Student: The target is a MaoC family dehydratase from Microbacteriaceae, and the binder is a 73-residue minibinder.

Target: MTPLETSYGDIDDLVGRELGVADWCLVDQARVTEFARVTGDDQWIHTDGARAASGPFGGTVVHGYLSLAMLPMMTRTVLQIAGLASVINYGVNRVRFPRPIRVGLAVRDRITVRAVETSSVSKRLVLTHTVEIDDGGAKPGCVAETISLLIPAAGQDAA

Starting design: QDEDDDAWFEDGSWLEWIEIMLKWLEKQLKKGIKIPESDLEMAASFLESAEDLDPATYKAYEELLERIIEANR

A model of the two together, with the target as the first chain:
């Protein structure tokens, strides 16, 4: 899948547009276990394969916050913006985790541009993300409205 | 866009978590397996956390959980 290419100046033209969907990304146990270690969220439903296999989900499940944290990497496969000095994770307006994501499944990020808010020195890119799960179901594993701060390459040094 | 992008942010997004848990508990009972108290407490916590469910749906799941608890005694 080839990402849609645009620029700092042209990103406003994409408001309201569904940009596409990222390639399927496997979420394996190694990644989940590392996220558990780094964050301290090591509940048995994420980390204990033997217990989880006989539990309500039939196996370990991905942390909701891990699916949220993966959005920037998946976004880069859908959208590339030229003319930037940097992109900063400014915030998240809202997020939900409608159903569990079983570890070992693949996910993909379907992305729409909700808004672009322009200031004199930067733009705030508001994206809507729908994280689909490769299991034939329609309900996503994560939905989020994220805000990225776009800082243009022609920007000024801080005073 | 014509679609309501907000649909998944509303009430009911928690329902699948609750449904999976309750179905699994019923399967344990049908197999004759005693359900640990901690699993019953987890199911109750999922339901209590779903404060935005419509009252009829909430009551239906509450009644199902109560039946599971009774059958597990």
């Amino acid at each position: 899948m080839t990402p849609l290419e645009t620029s700092y100046g042209d990103i406003d033209d994409l408001v309201g547009r569904e940009l596409g969907v990222a390639d399927w990304c496997l979420v394996d146990q190694a990644r989940v276990t590392e996220f558990a270690r780094v964050t301290g969220d090591d509940q048995w439903i994420h980390t204990d394969g033997a217990r989880a296999a006989s539990g309500p989900f039939g196996g370990t499940v991905v942390h909701g916050y891990l699916s949220l944290a993966m959005l920037p990497m998946m976004t880069r496969t859908v959208l590339q913006i030229a003319g930037l000095a940097s992109v900063i994770n400014y915030g998240v307006n809202r997020v939900r985790f409608p159903r569990p994501i079983r570890v070992g499944l693949a996910v993909r990020d379907r992305i729409t541009v909700r808004a672009v808010e322009t200031s004199s020195v930067s733009k705030r890119l508001v994206l809507t993300h729908t994280v689909e799960i490769d299991d034939g179901g329609a309900k996503p594993g994560c939905v989020a409205e994220t805000i990225s701060l776009l800082i243009p390459a022609a920007g000024q040094d801080a005073a | 866009q014509d679609e309501d992008d907000d649909a998944w942010f509303e009430d009911g997004s928690w329902l699948e978590w609750i449904e999976i848990m309750l179905k699994w508990l019923e399967k344990q009972l049908k197999k004759g397996i005693k359900i640990p108290e901690s699993d019953l407490e987890m199911a109750a916590s999922f339901l209590e956390s779903a404060e935005d469910l419509d009252p009829a749906t909430y009551k239906a799941y509450e009644e199902l959980l109560e039946r599971i608890i009774e059958a597990n005694r």

How does the starting design sit?

Tutor: It has no reliably predicted position on the target. All structures and outcomes here are computed, not measured in an assay.

Student: The first variant changes binder aspartate 5 to glutamate, glycine 12 to tyrosine, tryptophan 14 to asparagine and proline 36 to lysine. Is it predicted to lose or gain affinity?

Tutor: It gains predicted affinity and becomes the working design. Glu5 forms a salt bridge with target Arg114, and Tyr12 rests against target Pro98, Pro140 and Val143. Asn14 grazes the target, while Lys36 sits near the like-charged target Arg51. The new salt bridge and ring packing may help, though neither is isolated.

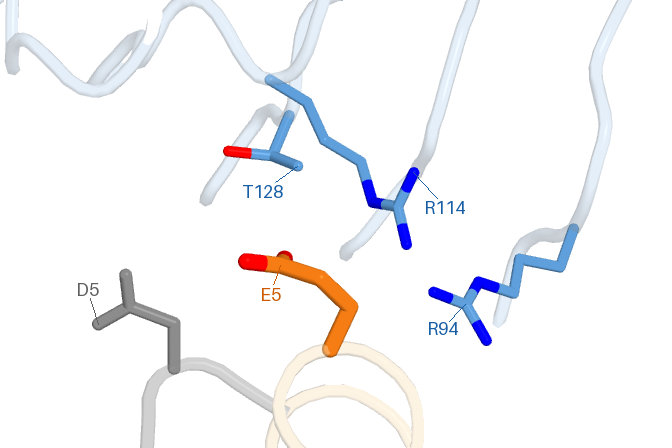
Aspartate 5 to glutamate near target Arg94, Arg114 and Thr128, with the old binder laid onto the new pose (old side chain gray, new orange, target blue). These views use one predicted model apiece and draw its polar contacts as dashes; a bond that most other predictions lack is treated as absent in the text.

Student: Binder loop residue Ser13 only brushes target Arg96 and Pro98. Is serine 13 to proline expected to enhance or reduce affinity?

Tutor: Expected to enhance it greatly, so it carries forward. Pro13 is just as peripheral, but binder Phe9 gains a backbone hydrogen bond to target Arg96, and binder Asn14 bonds to the backbone of target Phe97. Proline probably stiffens the loop, positioning its neighbors.

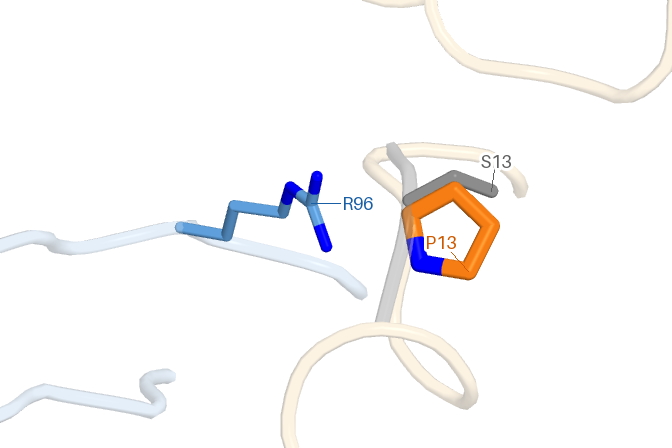
Serine 13 to proline beside target Arg96.

Student: In the binder's second helix, Glu16 pairs with target Arg99, Met21 touches target Pro56, and Trp24 hydrogen-bonds to the backbone of target Ser54 and Gly55. Do glutamate 16 to tryptophan, methionine 21 to tyrosine and tryptophan 24 to threonine weaken predicted binding?

Tutor: Yes, greatly. No dependable pose remains. Threonine probably cannot replace the large ring, but any of these edits could contribute.

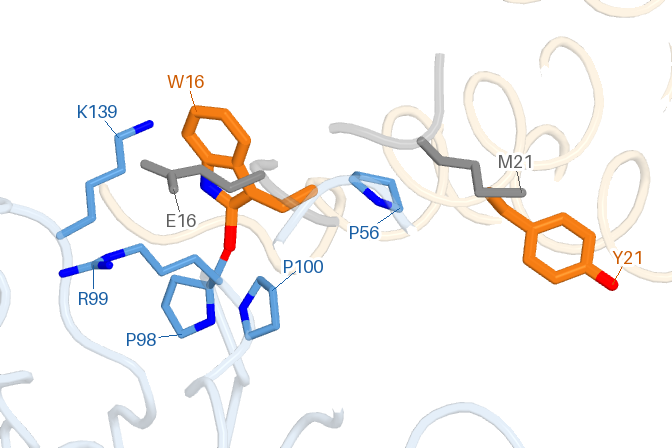
Glutamate 16 to tryptophan and methionine 21 to tyrosine near target Pro56, Pro98 and Arg99.

Student: Consider glutamate 5 to tyrosine, glutamate 16 to aspartate, serine 38 to aspartate and aspartate 52 to tryptophan. The old residues respectively pair with target Arg114, pair with Arg99, skim Arg51 and pair with Arg96. Explain whether predicted affinity rises or falls.

Tutor: It falls sharply. Tyr5 moves to target Thr128, His129 and Val143, Asp16 pairs with target Lys139, Asp38 stays peripheral, and Trp52 finds no lasting partner. Losing the arginine salt bridges plausibly outweighs the new contacts.

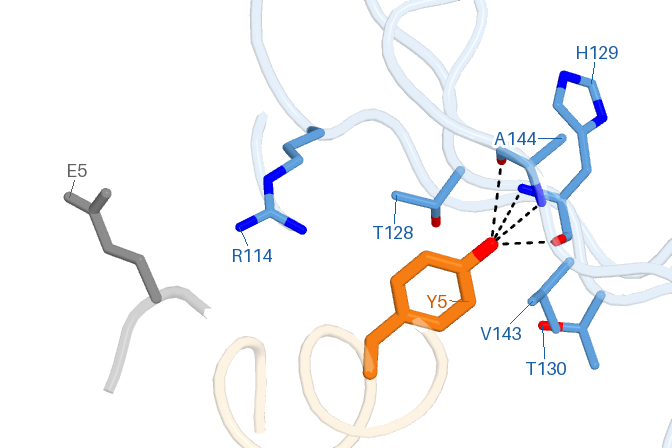
Glutamate 5 to tyrosine near target Arg114, Thr128, His129 and Val143, with the old binder laid onto the new pose.

Student: Binder Phe9 lies along target Arg94 to Arg96, Trp17 against target Phe57, Val61 and Pro100, and Phe46 against target Phe57. Would phenylalanine 9 to leucine, glutamate 16 to tyrosine, tryptophan 17 to tyrosine and phenylalanine 46 to tryptophan lose or gain affinity?

Tutor: The prediction is a large loss, with no trustworthy placement. Reshaping several aromatic contacts together may spoil the fit.

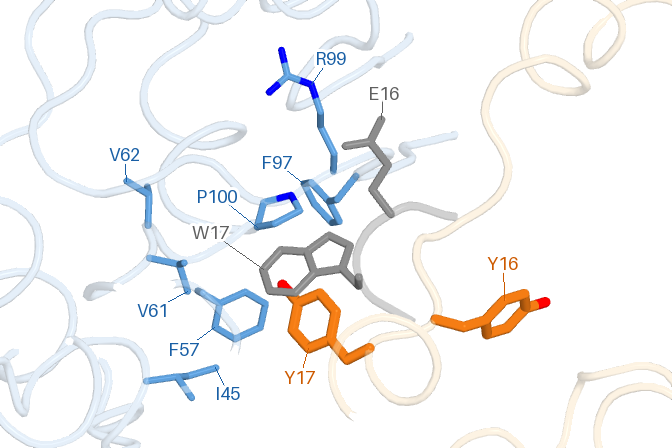
Tryptophan 17 to tyrosine and glutamate 16 to tyrosine near target Phe57, Val61, Arg99 and Pro100.

Student: Binder Glu16 bonds backbone to backbone with target Pro98, besides pairing with Arg99. Is glutamate 16 to aspartate alone expected to be enhancing or reducing?

Tutor: Expected to be reducing. Asp16 keeps the backbone bond but trades the Arg99 salt bridge for one with target Lys139, apparently a poorer arrangement in this design.

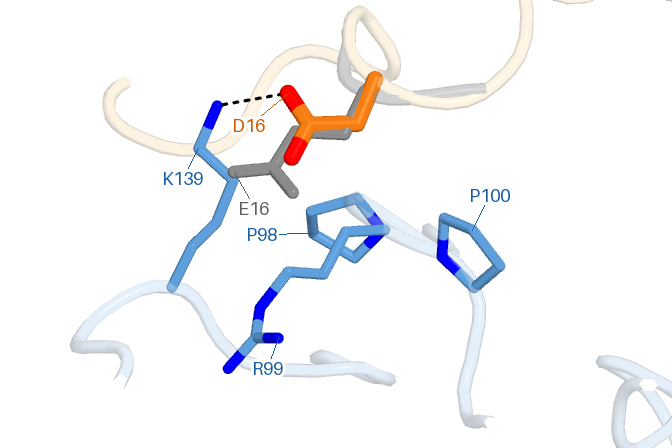
Glutamate 16 to aspartate near target Pro98, Arg99 and Lys139.

Student: Binder Asp6 pairs with target Arg94 and Arg114, Asn14 bonds to Phe97, Ile20 touches Pro56, Phe57 and Pro100, and Ser38 skims Arg51. Do aspartate 6 to glutamate, asparagine 14 to tryptophan, isoleucine 20 to arginine and serine 38 to glutamine make a weaker binder?

Tutor: Yes, much weaker in the prediction. Glu6 loses its salt bridges, though Trp14 keeps its bond and Gln38 changes little. Arg20 puts charge on a nonpolar patch near target Arg99, a likely source of repulsion.

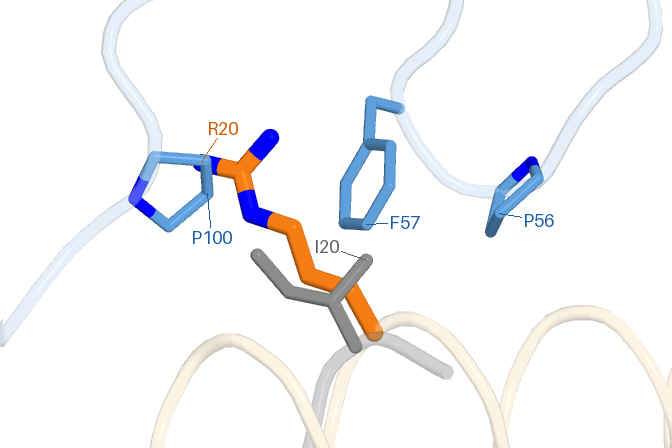
Isoleucine 20 to arginine near target Pro56, Phe57 and Pro100.

Student: In the binder's third helix, Ser38 and Asp39 scarcely reach target Arg51, and Met42 rests on target Trp44 and Ile45. Explain whether serine 38 to aspartate, aspartate 39 to glutamate and methionine 42 to leucine gain or lose affinity.

Tutor: They gain predicted affinity, giving a new working design. Both acids form salt bridges with Arg51, and Leu42 keeps the hydrophobic contacts. Added charge and longer reach probably help, though leucine may share the credit.

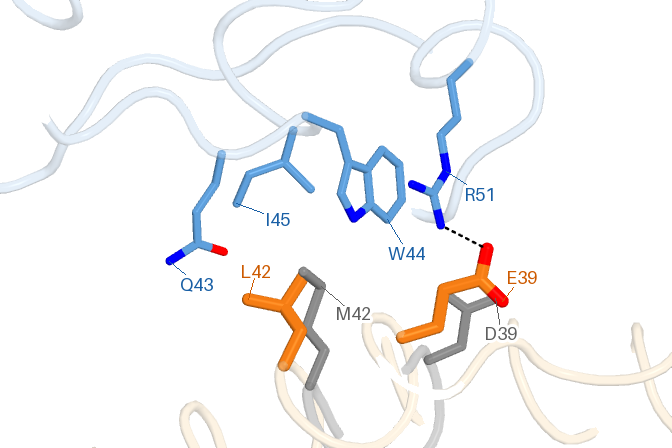
Methionine 42 to leucine and aspartate 39 to glutamate near target Trp44, Ile45 and Arg51.

Student: Binder Tyr12 covers target Pro98, Pro140 and Val143, Pro13 hardly touches, and Leu42 meets target Trp44 and Ile45. Do tyrosine 12 to proline, proline 13 to tyrosine and leucine 42 to methionine lose or gain predicted affinity?

Tutor: They lose it. Tyr13 reaches target Arg96 and Phe97, and Met42 keeps leucine's partners, but Pro12 makes no stable contact and binder Glu5 leaves target Arg114. Ring and proline seem not to be interchangeable.

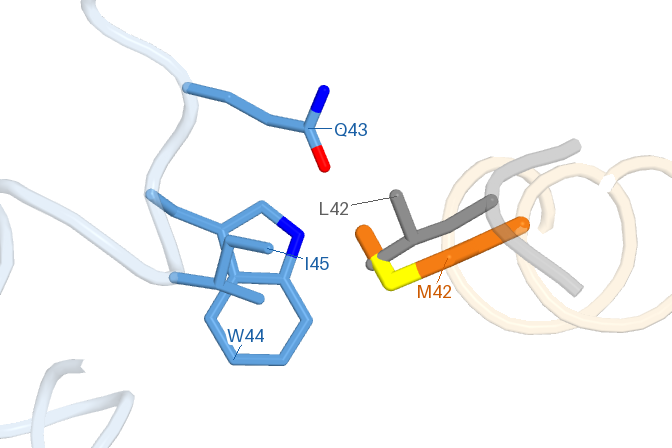
Leucine 42 to methionine near target Gln43, Trp44 and Ile45.

Student: Binder Glu16 now touches target Arg99 without a salt bridge. Is glutamate 16 to aspartate expected to enhance or reduce affinity here?

Tutor: Expected to do neither, so glutamate stays. Asp16 again pairs with target Lys139, perhaps harmlessly because there is now no Arg99 bridge to surrender.

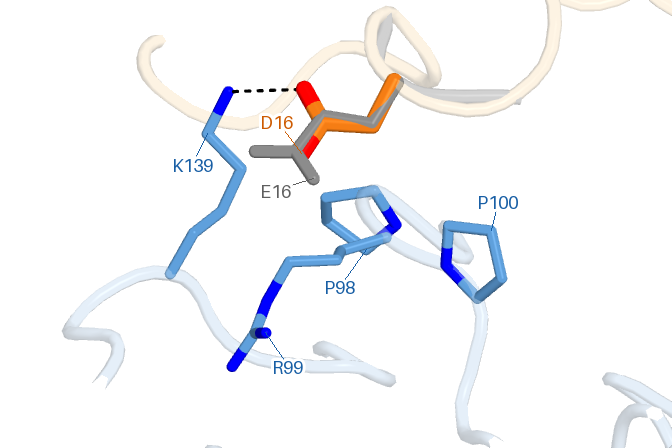
Glutamate 16 to aspartate beside target Pro98, Arg99 and Lys139.

Student: Ala56, in the binder's fourth helix, has no regular target contact. Does alanine 56 to glutamate weaken binding?

Tutor: No, predicted binding is essentially unchanged, and alanine stays. Glu56 also has no partner, presumably lying too far away.

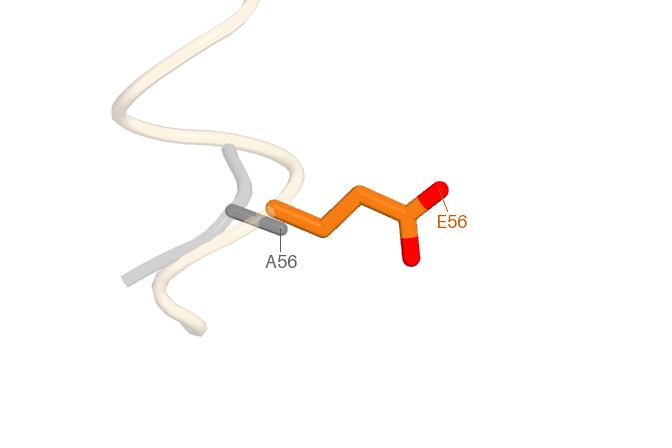
Alanine 56 to glutamate, with no target residue close enough to draw.

Student: Binder Tyr12 sits on target Pro98, while Asn14 and Trp17 bond to the backbone of target Phe97. Explain how tyrosine 12 to histidine, asparagine 14 to methionine and tryptophan 17 to tyrosine affect affinity.

Tutor: Predicted affinity drops. Tyr17 keeps that bond but loses target Val61, and His12 and Met14 both disengage. The loop probably loses its grip, since histidine offers less nonpolar surface and methionine lacks asparagine's amide.

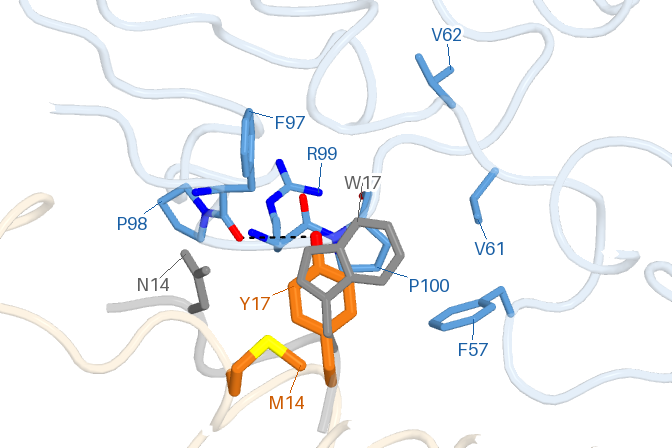
Tryptophan 17 to tyrosine and asparagine 14 to methionine near target Phe57, Val61 and Phe97.

Student: Binder Glu16 touches target Arg99, while Leu53 and Ala56 lack partners. Do glutamate 16 to aspartate, leucine 53 to glutamine and alanine 56 to glutamate lose or gain affinity?

Tutor: Neither is predicted, so none is kept. Asp16 pairs with target Lys139 and Glu56 stays free. Gln53 reaches target Arg96, but binder Asp52 loses its bridge there, so the effects may cancel.

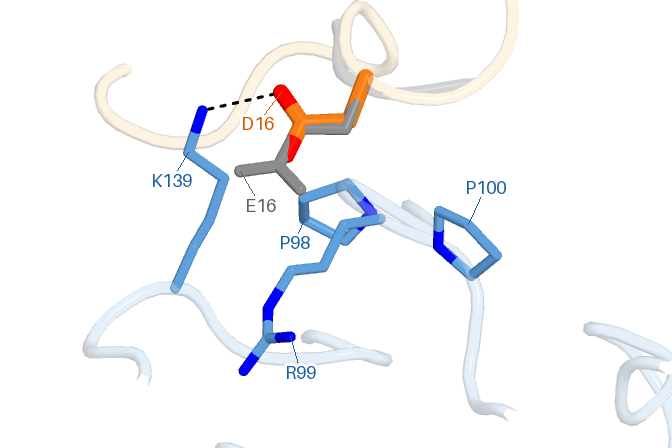
Glutamate 16 to aspartate among target Pro98, Arg99 and Lys139.

Student: Binder Trp24 bonds to the backbone of target Ser54 and lies over Gly55 and Pro56. Is tryptophan 24 to leucine expected to be enhancing or reducing?

Tutor: Expected to be strongly reducing, leaving no credible pose. Leucine, like threonine earlier, lacks the broad ring and its hydrogen-bonding NH, which suggests that tryptophan anchors this loop.

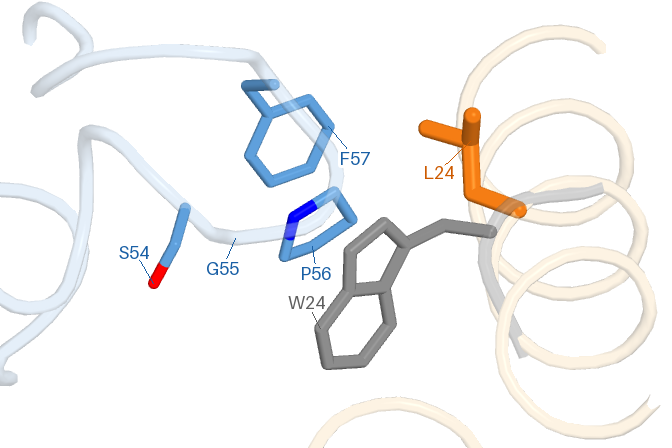
Tryptophan 24 to leucine near target Ser54, Gly55 and Pro56.

Student: Binder Glu5 and Asp52 pair with target Arg114 and Arg96, Phe9 lines the target strand around Val95, and Leu42 meets target Trp44 and Ile45. Do glutamate 5 to arginine, phenylalanine 9 to glutamine, leucine 42 to isoleucine and aspartate 52 to tyrosine weaken binding?

Tutor: Yes, predicted binding is weaker. The salt bridges vanish, Arg5 lies against target Arg94, Gln9 disengages and Ile42 misses Ile45. This arginine-rich surface seems to prefer acids and a ring at position 9.

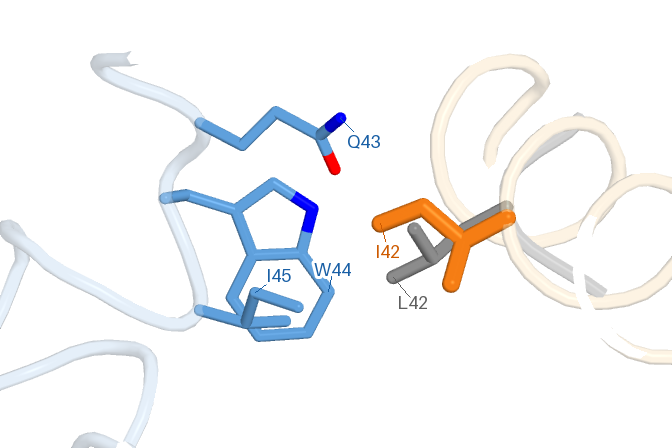
Leucine 42 to isoleucine near target Gln43, Trp44 and Ile45.

Student: Binder Phe9 bonds through its backbone to target Arg96, Glu16 touches Arg99, and Lys36 neighbors Arg51. Explain whether phenylalanine 9 to methionine, glutamate 16 to tyrosine and lysine 36 to arginine gain or lose affinity.

Tutor: They lose predicted affinity. Met9 keeps target Arg94 and Val143 but leaves Val95 and Arg96, Tyr16 adds target Lys139, and Arg36 presses against Arg51. Poorer strand contact and repulsion are both plausible causes.

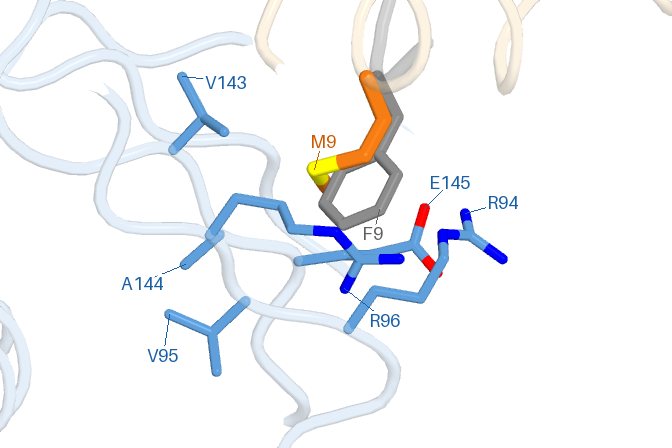
Phenylalanine 9 to methionine near target Arg94, Val95, Arg96 and Val143.

Student: Binder Glu5, Asp6 and Glu10 pair with target Arg114, Arg94 and Arg96 respectively, and Leu42 touches target Trp44 and Ile45. Do glutamate 5 to aspartate, aspartate 6 to alanine, glutamate 10 to aspartate and leucine 42 to phenylalanine lose or gain affinity?

Tutor: A loss is predicted. Phe42 adds target Gln43, but those salt bridges disappear. Alanine has no charge, and the aspartates probably fall short.

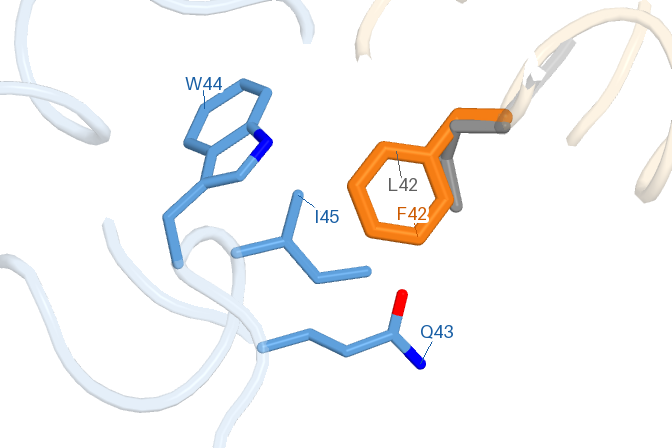
Leucine 42 to phenylalanine near target Gln43, Trp44 and Ile45.

Student: Which design is best overall?

Tutor: The working design that gained Asp38, Glu39 and Leu42, on top of Glu5, Tyr12, Pro13, Asn14 and Lys36. It has a confident pose and is predicted to bind far better than the start.

Final design: QDEDEDAWFEDYPNLEWIEIMLKWLEKQLKKGIKIKEDELELAASFLESAEDLDPATYKAYEELLERIIEANR

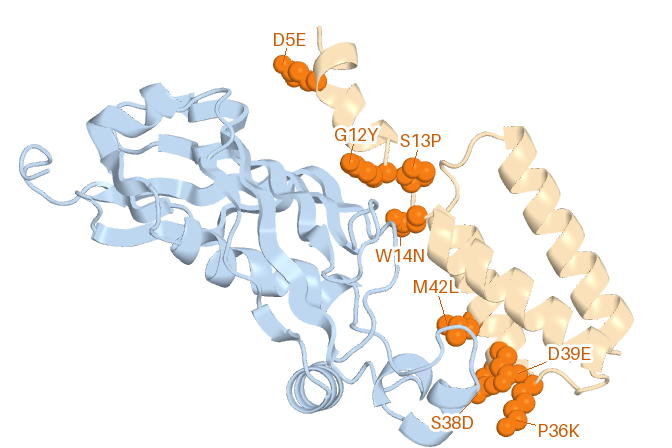
The final complex, with the target pale blue, the binder pale orange and side chains that differ from the start as orange spheres.

Student: What does this target want from a binder?

Tutor: The predictions favor acids that reach its arginines: binder Glu5, Asp6, Glu10 and Asp52 for target Arg114, Arg94 and Arg96, and binder Asp38 and Glu39 for target Arg51. They favor binder aromatics at 8, 9 and 12 around target Val143, and binder Trp17, Ile20, Met21, Trp24 and Phe46 over the patch around target Pro56 and Phe57. Binder Leu42 suits target Trp44 and Ile45, and binder Pro13 appears to position Asn14 for bonding to the target backbone.

Single edits support binder Pro13 and Trp24 most clearly; most other preferences rest on grouped edits. Binder position 56 looks tolerant, and 16 accepts aspartate depending on context. The predictions disfavor shrinking the aromatic anchors, removing or shortening the arginine-paired acids, and adding positive charge beside the target's arginines.